The target was a xylose isomerase-like TIM barrel domain-containing protein from Eubacteriales.

Target sequence: MIDFAINVEMLYPGMDICEKIERVHAAGFQAIEFWGWQDKDLAKLKATCKHLGVKVRAFSGTGDWSLCDREHSGEYIDWIKKTIEVAKDLECDTLILFPNHFTPNGCADFRSKYSHEAMIANITATLTRLAPVLEAANMTVLLEPICNIGSDGGMSVTDTSVGADIVRAVGSPSVKLLCDVFHMQMMHGKLLQNITDNMDIVPYVHIADAPDRHEPGTGEIHFDYLLPQLKANGYDSTICFEYVPAGEAEEGFPAIKRLCDMLA

Starting nanobody binder, numbered sequentially along the chain: QVQLVESGGGLVQPGGSLRLSCAASGFLIRNFYMSWVRQAPGEGFEWVSSISSNGITYDGDSAKGRFTTSRDDAKNTLYLQMSNLQPEDTGVYYCATTKVGPGRQLYDSWGQGTQVTVSS

Structure prediction before any mutation:
């Protein structure tokens, strides 16, 4: 059965995350996602989620080190170990990992240090080393291919097929693929085919419309076709809405709820 | 109450220097990326620089080679040392807490800004 979550990080800019959670809970969401944990009051977040019965479905595991940088793979793994303890405290079993960590300039750029082929090998190697730690902790990580908008070509994994190859090469039940339809549309399209060809390793799909990354219905993606076809092809896992509101956040919720109801 | 207060702006001649400060209260900056952002009259916001929680700095094109961002987590204060100022650096300078994520950065809490005017 498909379950739904909403990412609160880009909603209500400047608002405390606990207040954001109250707002989306009032709108009918019972599972949330956010980005990094370092800037969050974790005790307050835990208490708020418990009070409202809201689940922390996933959050960003990548910090200030990159999967594609073999020089700092030890630091990456140490950071994930720390982040697993935060996840356990929040009763969250899923982390989202990025090929390159994000920076104010876009992303950390390793093209002067490694070939593309070497960056893919570095990601695979670090995830392979991380797999037994994740398995022992009952954690899942989701590798997310990211489009090159805002990174000037520096993002090491932008295509679903490359991300899928990495996940399959690691071969762990704890290392899976996140398909973000916004990033996929901006890079290669064929949204349904790319997800269904990899259904066995994709437990999590991000939704935003393209090209402006706003609510479904604001752009070029035909969600009234895509989402029912995904369900009809056997998708039974998480759909999370991660988008920039086109206007006030509440104005976008009816379109999202309509899609959730359509898939129920 | 979360608050960011910028200070240290003023009138300076071309080629001059200023040191801006941003004092935070109601939260600890040590857990945040912090940024300087500026706005020239009648223009949009321009990212100047950022500093990670671990002290790594990221500079926009306008800041490279001239501005240095630093933080003092014990004093809960962010700094911008500006040198070789030019008239195009004129504007209101804001500090902000910053989040970085897929394809963008977000500014959550902002100060009220401090005016920098560079004129001959």
């Amino acid at each position: 059965m498909i379950d739904f979550a909403i990412n609160v990080e880009m909603l209500y800019p400047g608002m405390d995350i606990c207040e954001k959670i109250e707002r989306v809970h009032a709108a009918g969401f019972q599972a949330i996602e956010f980005w990094g944990w370092q800037d969050k009051d974790l005790a307050k977040l835990k208490a708020t989620c418990k009070h409202l019965g809201v689940k922390v479905r996933a959050f960003s595991g990548t910090g200030d080190w990159s999967l594609c940088d073999r020089e700092h793979s030890g630091e990456y793994i140490d950071w994930i170990k720390k982040t697993i303890e935060v996840a356990k405290d929040l009763e969250c079993d899923t982390l989202i990992l990025f090929p390159n960590h994000f920076t104010p300039n876009g992303c950390a750029d390793f093209r002067s240090k490694y070939s593309h082929e070497a960056m893919i090998a570095n990601i695979t190697a670090t995830l392979t080393r991380l797999a037994p730690v994740l398995e022992a902790a009952n954690m899942t990580v989701l590798l997310e291919p990211i489009c090159n908008i805002g990174s000037d070509g520096g993002m090491s994994v932008t295509d679903t097929s490359v991300g899928a190859d990495i996940v399959r090469a690691v071969g762990s039940p704890s290392v899976k693929l996140l398909c973000d339809v916004f990033h996929m549309q901006m890079m290669h399209g064929k949204l349904l085919q790319n997800i269904t060809d990899n259904m066995d390793i994709v437990p999590y799909v991000h939704i935003a419309d393209a090209p402006d990354r706003h609510e479904p219905g604001t752009g070029e993606i035909h969600f009234d076709y895509l989402l029912p076809q995904l369900k009809a092809n056997g998708y039974d896992s998480t759909i999370c809405f991660e988008y920039v509101p086109a206007g006030e956040a509440e104005e976008g919720f009816p379109a999202i709820k309509r899609l959730c109801d359509m898939l129920a | 109450q979360v608050q960011l207060v910028e200070s240290g702006g003023g009138l300076v001649q071309p080629g001059g220097s200023l040191r801006l400060s941003c004092a935070a209260s109601g939260f600890l900056i040590r857990n945040f990326y912090m940024s300087w952002v500026r706005q020239a009259p009648g223009e949009g916001f321009e990212w100047v620089s950022s500093i990670s929680s671990n002290g790594i700095t990221y500079d926009g094109d306008s800041a490279k080679g001239r501005f240095t961002t630093s933080r003092d987590d014990a004093k809960n204060t962010l700094y911008l040392q500006m040198s070789n100022l030019q008239p195009e650096d004129t504007g209101v300078y804001y500090c902000a807490t910053t989040k970085v994520g897929p394809g963008r950065q977000l500014y959550d809490s902002w100060g009220q800004g401090t005016q920098v005017t560079v004129s001959s």

All structures and binding effects were predicted by computer rather than measured.

## Trial 1

V100->L and P102->S, both in the binder's CDR3, gave a predicted gain. L100 lay against target F102, T103 and P104, as valine had. S102 gave up proline's contacts with target W35, F98 and F102, kept the backbone hydrogen bond to R213, and added hydrogen bonds to H183, R213 and E242. A hydroxyl probably suited this polar pocket, although the substitutions were not tested separately. Both were carried forward.

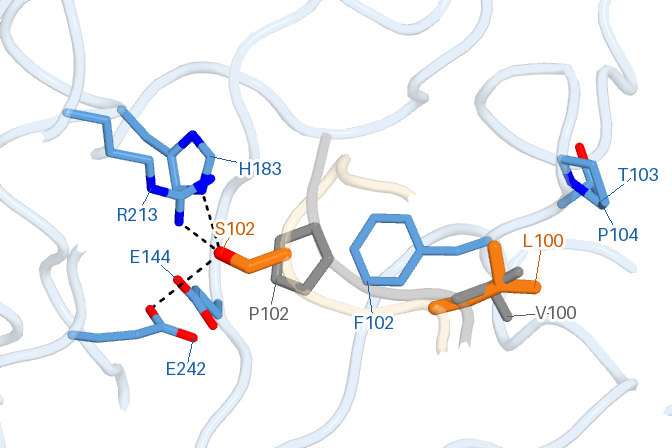
P102->S and V100->L near target F102, P104, H183, R213 and E242, with old side chains gray, new ones orange and target residues blue. Dashes in these pictures mark polar contacts in a single prediction; the text goes by what most predictions agree on, which may be fewer bonds.

## Trial 2

With L106->D and D108->E in CDR3, computed binding went down sharply. L106 had rested against target W35, whereas aspartate only grazed W35 and M10. E108 lost the hydrogen bonds that D108 had made to the backbone of target G14, and sat near the like charge of target D39. A lost nonpolar contact, lost hydrogen bonds and repulsion may all have contributed. The running best was unchanged.

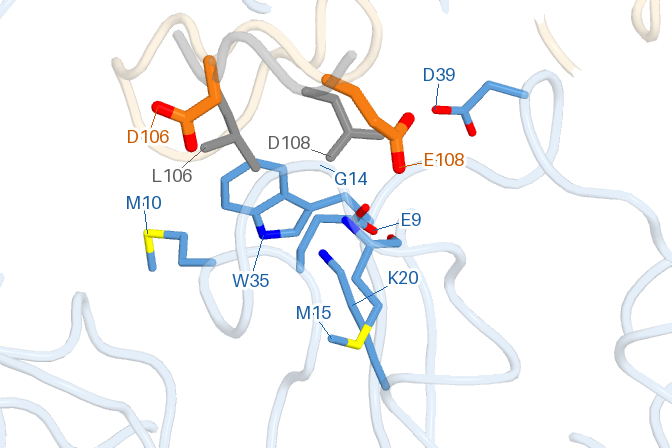
L106->D and D108->E with target M10, G14, W35 and D39.

## Trial 3

The combination of F32->Y, D59->N, S102->G and D108->Y was predicted to be severely damaging. Without a side chain, G102 kept only the backbone bond to target R213, and Y108 touched target G14 without hydrogen bonding to it. These losses apparently outweighed a new backbone hydrogen bond between N59 and target N105. In CDR1, Y32 met target D39 as phenylalanine had. The set was discarded.

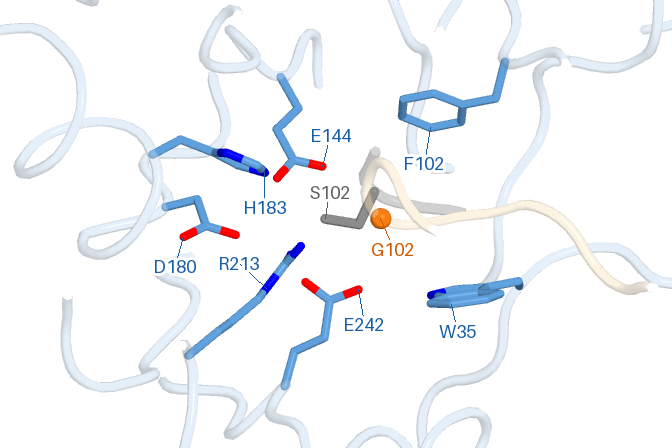
S102->G with target H183, R213 and E242.

## Trial 4

F32->Y together with I56->F in CDR2 was computed to be unfavorable. Y32 again lay against target D39, and neither residue at 56 made lasting contact. Elsewhere, binder K99 lost its close fit against target E9, and binder D108 lost its backbone-to-backbone bond with G14. Contacts at the substituted positions did not explain the result, and neither change was kept.

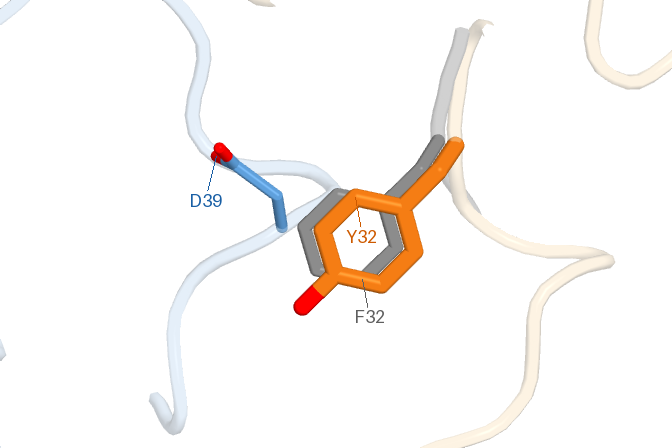
F32->Y beside target D39.

## Trial 5

F32->S and S50->N were expected to reduce affinity. The small serine no longer reached target D39, while N50 in CDR2 touched target P104 as serine had. Binder S53 and N54 gained hydrogen bonds to target D64, but binder Y58 lost contact with N105. Removing the ring at 32 was a plausible cost, and the running best stood.

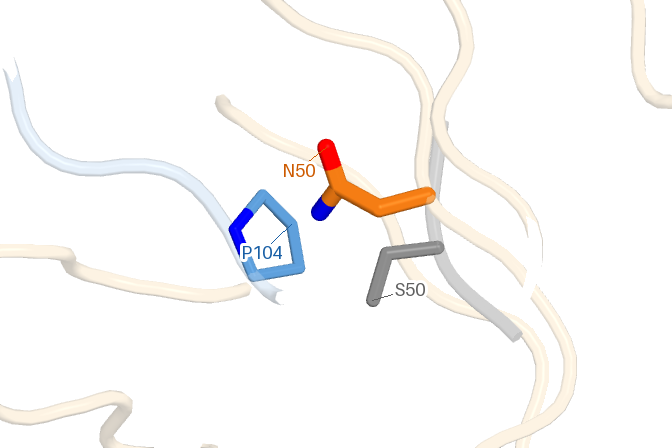
S50->N beside target P104.

## Trial 6

Computed binding went up with R104->I and Y107->F in CDR3. Arginine had touched target V244, whereas isoleucine settled against M10, W35 and R213. A branched hydrocarbon suits methionine and tryptophan surfaces and brings no positive charge toward R213. Position 107 had no stable contact before or after, making I104 the likelier contributor, though it was not isolated. This design became the running best.

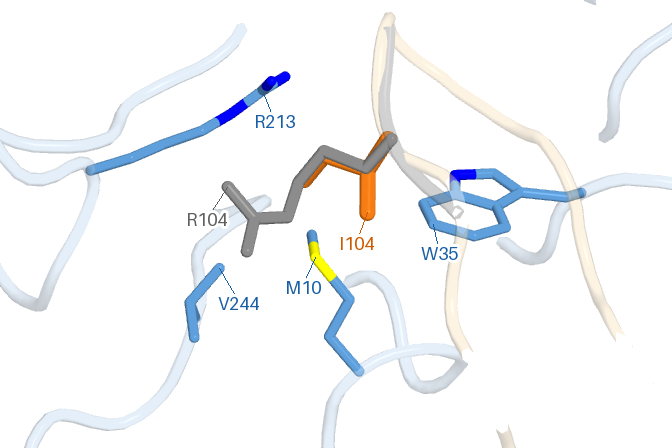
R104->I with target M10, W35, R213 and V244.

## Trial 7

A predicted loss followed F32->Y, Y33->F, L100->I and Q105->I. Lacking the hydroxyl, F33 in CDR1 lost tyrosine's hydrogen bond and contact with target D64, though it stayed against P104. The other substituted positions kept their partners. Binder N54 gained a bond to D64, while binder S102 lost one to H183 and Y58 left target N105. The cause could not be assigned to one substitution, and none was retained.

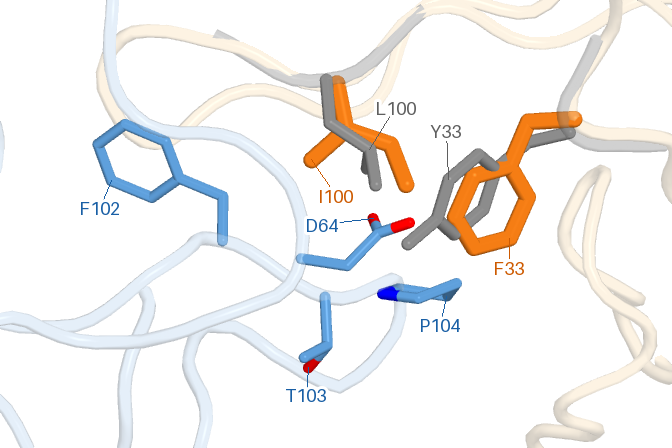
L100->I and Y33->F with target D64, F102, T103 and P104.

## Trial 8

Y58->V in CDR2, paired with L106->I, was predicted to be highly damaging. Tyrosine had spanned target T103, P104 and N105, but the shorter valine missed N105. I106 kept leucine's contacts with target M10 and W35, and the hydrogen bond to target D64 passed from binder Y33 to N54. These modest changes did not readily explain so large an effect. The pair was dropped.

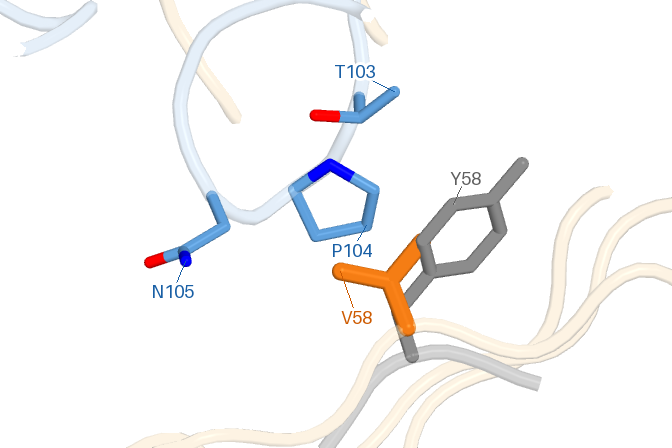
Y58->V with target T103, P104 and N105.

## Trial 9

Y33->R and Y58->E produced a large predicted loss. R33 stayed against target P104 but, despite its opposite charge, did not pair with target D64, which bonded to binder N54 instead. E58 reached target T103 and P104 but not N105. Charged side chains probably made poor partners for this uncharged stretch of loop. The running best remained that of trial 6.

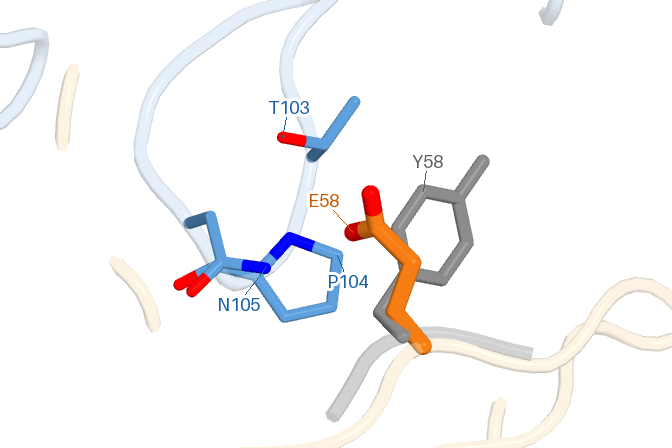
Y58->E with target T103, P104 and N105.

## Trial 10

G101->F and S102->F in CDR3 were computed to be strongly unfavorable. Glycine had only brushed target W35 and F102. The new ring at 101 occupied target M10, W35 and R213, and binder I104 lost all those contacts. The ring at 102 abandoned serine's hydrogen bonds and lay against target I146, C147, I149, G150, F182 and H183. The added bulk seemed to displace existing interactions, and neither substitution was kept.

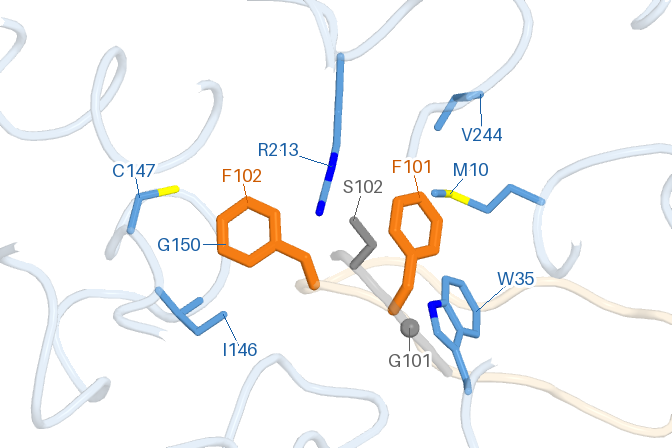
S102->F and G101->F with target M10, W35, I146 and R213, the old binder laid onto the new pose.

## Trial 11

L28->D, I56->F, Y58->V and Q105->V were together expected to enhance affinity. F56 lay against target D64 and W65, which isoleucine had not engaged, and V58 retained only T103. V105 kept glutamine's contact with target P104, and position 28 remained off the interface. Hydrogen bonds formed from binder S52 to target D64, from binder S53 to Q38, and between the backbones of binder N31 and target D39. Binder Y33 lost its bond to D64, S50 left P104, and S102 left W35.

I56->F and Y58->V had each appeared in a predicted loss, so their value seemed to depend on context. Perhaps the smaller V58 let CDR2 shift and bring the F56 ring to W65. All four substitutions entered the running best.

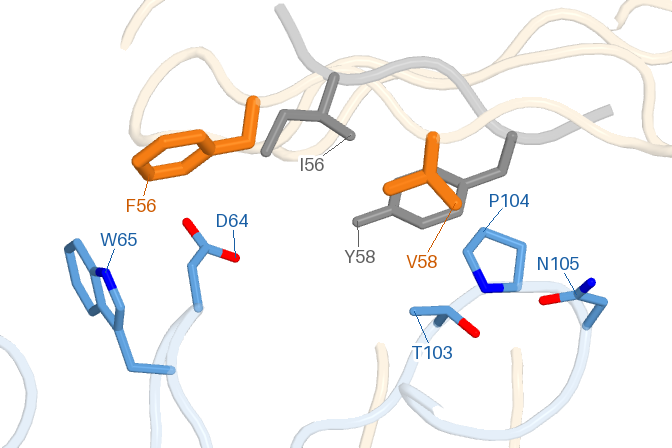
Y58->V and I56->F with target D64, W65, T103, P104 and N105.

## Trial 12

Computed binding went down steeply after Y33->P, S53->T, F56->Y and I104->A. Alanine kept target W35 but no longer reached M10 or R213. P33 lost target P104, T53 lost Q38 and only skimmed D64, and Y56 left D64 and W65. Hydrogen bonds from binder S52 to D64 and N54 to Q38 also disappeared. With all three CDRs affected, no single cause could be identified, and the design was set aside.

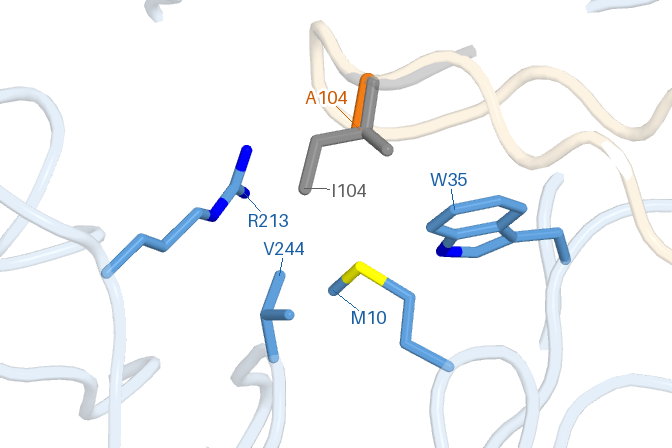
I104->A with target M10, W35, R213 and V244.

## Trial 13

F56->L with L100->Y gave a predicted loss. L56 held target W65 but not D64, and Y100 touched the same target F102, T103 and P104 as leucine. Binder Y33 moved from P104 to hydrogen bond with D64, and binder S102 gained a bond to E144, while S53 and N54 lost contacts with target Q38. The smaller side chain at 56 or the larger one at 100 may have unsettled CDR2. The running best was retained.

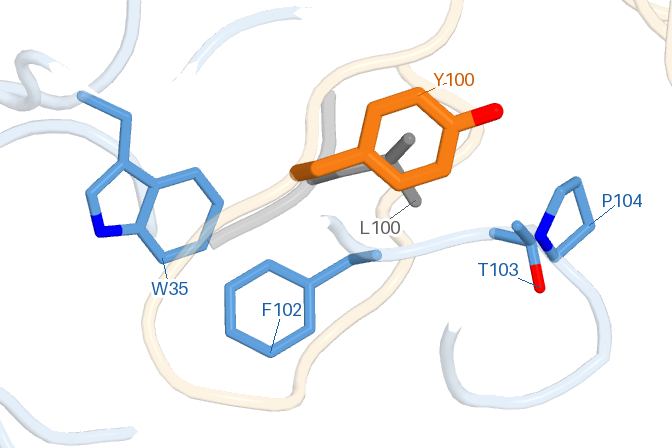
L100->Y with target W35, F102, T103 and P104.

## Trial 14

Y33->Q, S53->M, L100->Y and G101->Y were expected to reduce affinity greatly. Q33 left target P104 and scarcely reached D64, M53 touched target Q38 without serine's hydrogen bond, and Y100 kept leucine's partners. Y101 lay against target W35, F98 and F102, but neighboring binder S102 lost its bond to E242 and its backbone bond to H183. As in trial 10, a ring at 101 may have crowded the loop. None was adopted.

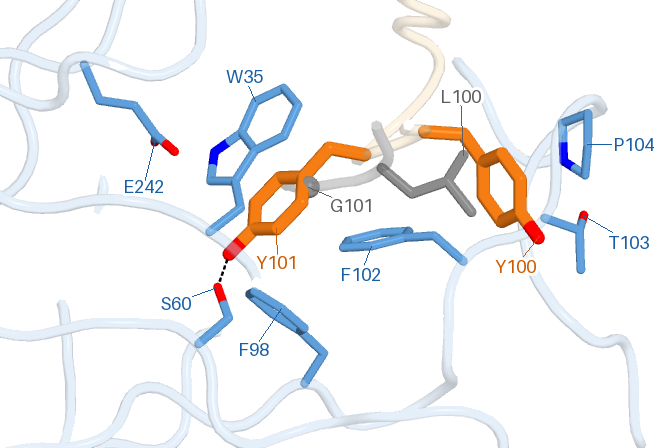
G101->Y and L100->Y with target W35, F98, F102, P104 and E242.

## Trial 15

The pair Y33->H and S102->G was computed to be unfavorable. H33 lost target P104 and made only marginal contact with D64. G102 preserved backbone bonds to target H183 and R213 but lost the side-chain bonds to them and to E242, again suggesting a role for the hydroxyl. The hydrogen bonds that binder N31, S52 and S53 had gained in trial 11 also vanished. The running best did not change.

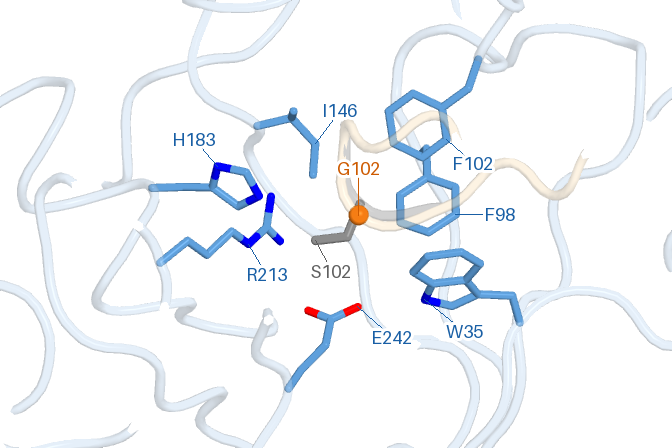
S102->G with target W35, H183, R213 and E242.

## Trial 16

L100->Y and V105->L led to a large predicted loss. Both kept their partners, target F102, T103 and P104 for Y100, and P104 for L105. However, binder Y33 again moved from P104 to D64, and the bonds from binder N31 to D39 and S52 to D64 were lost. Extra bulk around target P104 may have shifted the neighboring loops, and the pair was not carried forward.

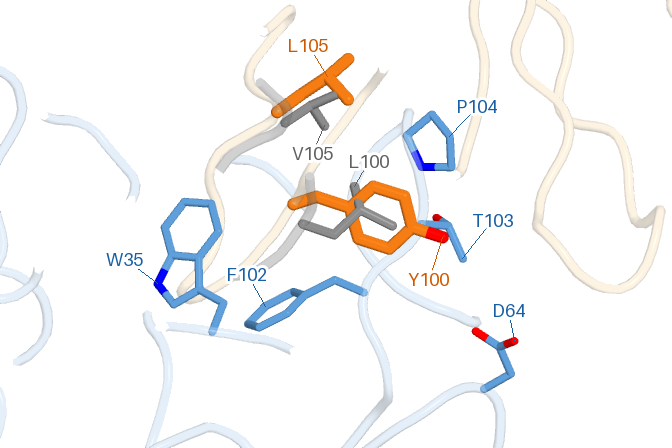
L100->Y and V105->L with target D64, F102, T103 and P104.

## Final design and target preferences

The best design overall came from trial 11 and carried L28->D, I56->F, Y58->V, V100->L, P102->S, R104->I, Q105->V and Y107->F. It showed a large predicted gain over the start and a confidently modelled interface.

Final sequence: QVQLVESGGGLVQPGGSLRLSCAASGFDIRNFYMSWVRQAPGEGFEWVSSISSNGFTVDGDSAKGRFTTSRDDAKNTLYLQMSNLQPEDTGVYYCATTKLGSGIVLFDSWGQGTQVTVSS

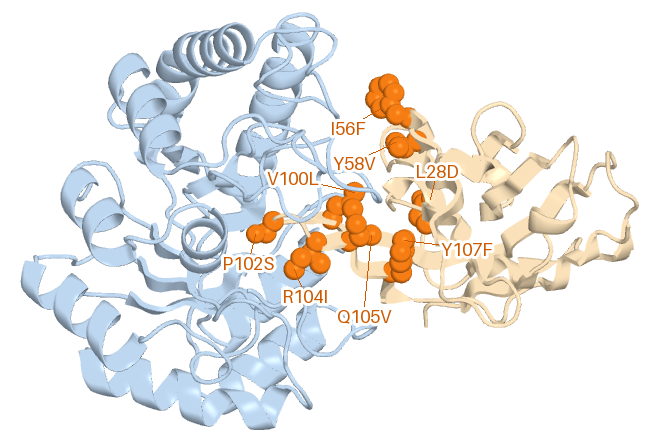
The final complex, with the target pale blue, the binder pale orange and side chains differing from the start as orange spheres.

Since substitutions were always combined, preferences at single positions remained inferences. In CDR3, the predictions favored a small hydroxyl at 102 for target H183, R213 and E242, glycine beside it at 101, and a branched nonpolar residue at 104 against target M10 and W35. They also favored keeping D108, bonded to the backbone of target G14. Binder K99, never varied, formed salt bridges with target E9 and D39.

The target loop from F102 to N105 was best served by nonpolar or aromatic side chains, supplied by binder Y33, framework W47, V58, L100 and V105. In CDR2, the predictions favored F56 against target W65 when accompanied by the other trial 11 substitutions, with small polar S52, S53 and N54 bonding to target D64 or Q38. Binder N31 and F32 engaged target D39.

The predictions disfavored designs with rings at 100 or 101, glycine or phenylalanine at 102, alanine at 104, or added acidic residues at 58 or 106. Every design that replaced F32, Y33 or D108 also gave a predicted loss.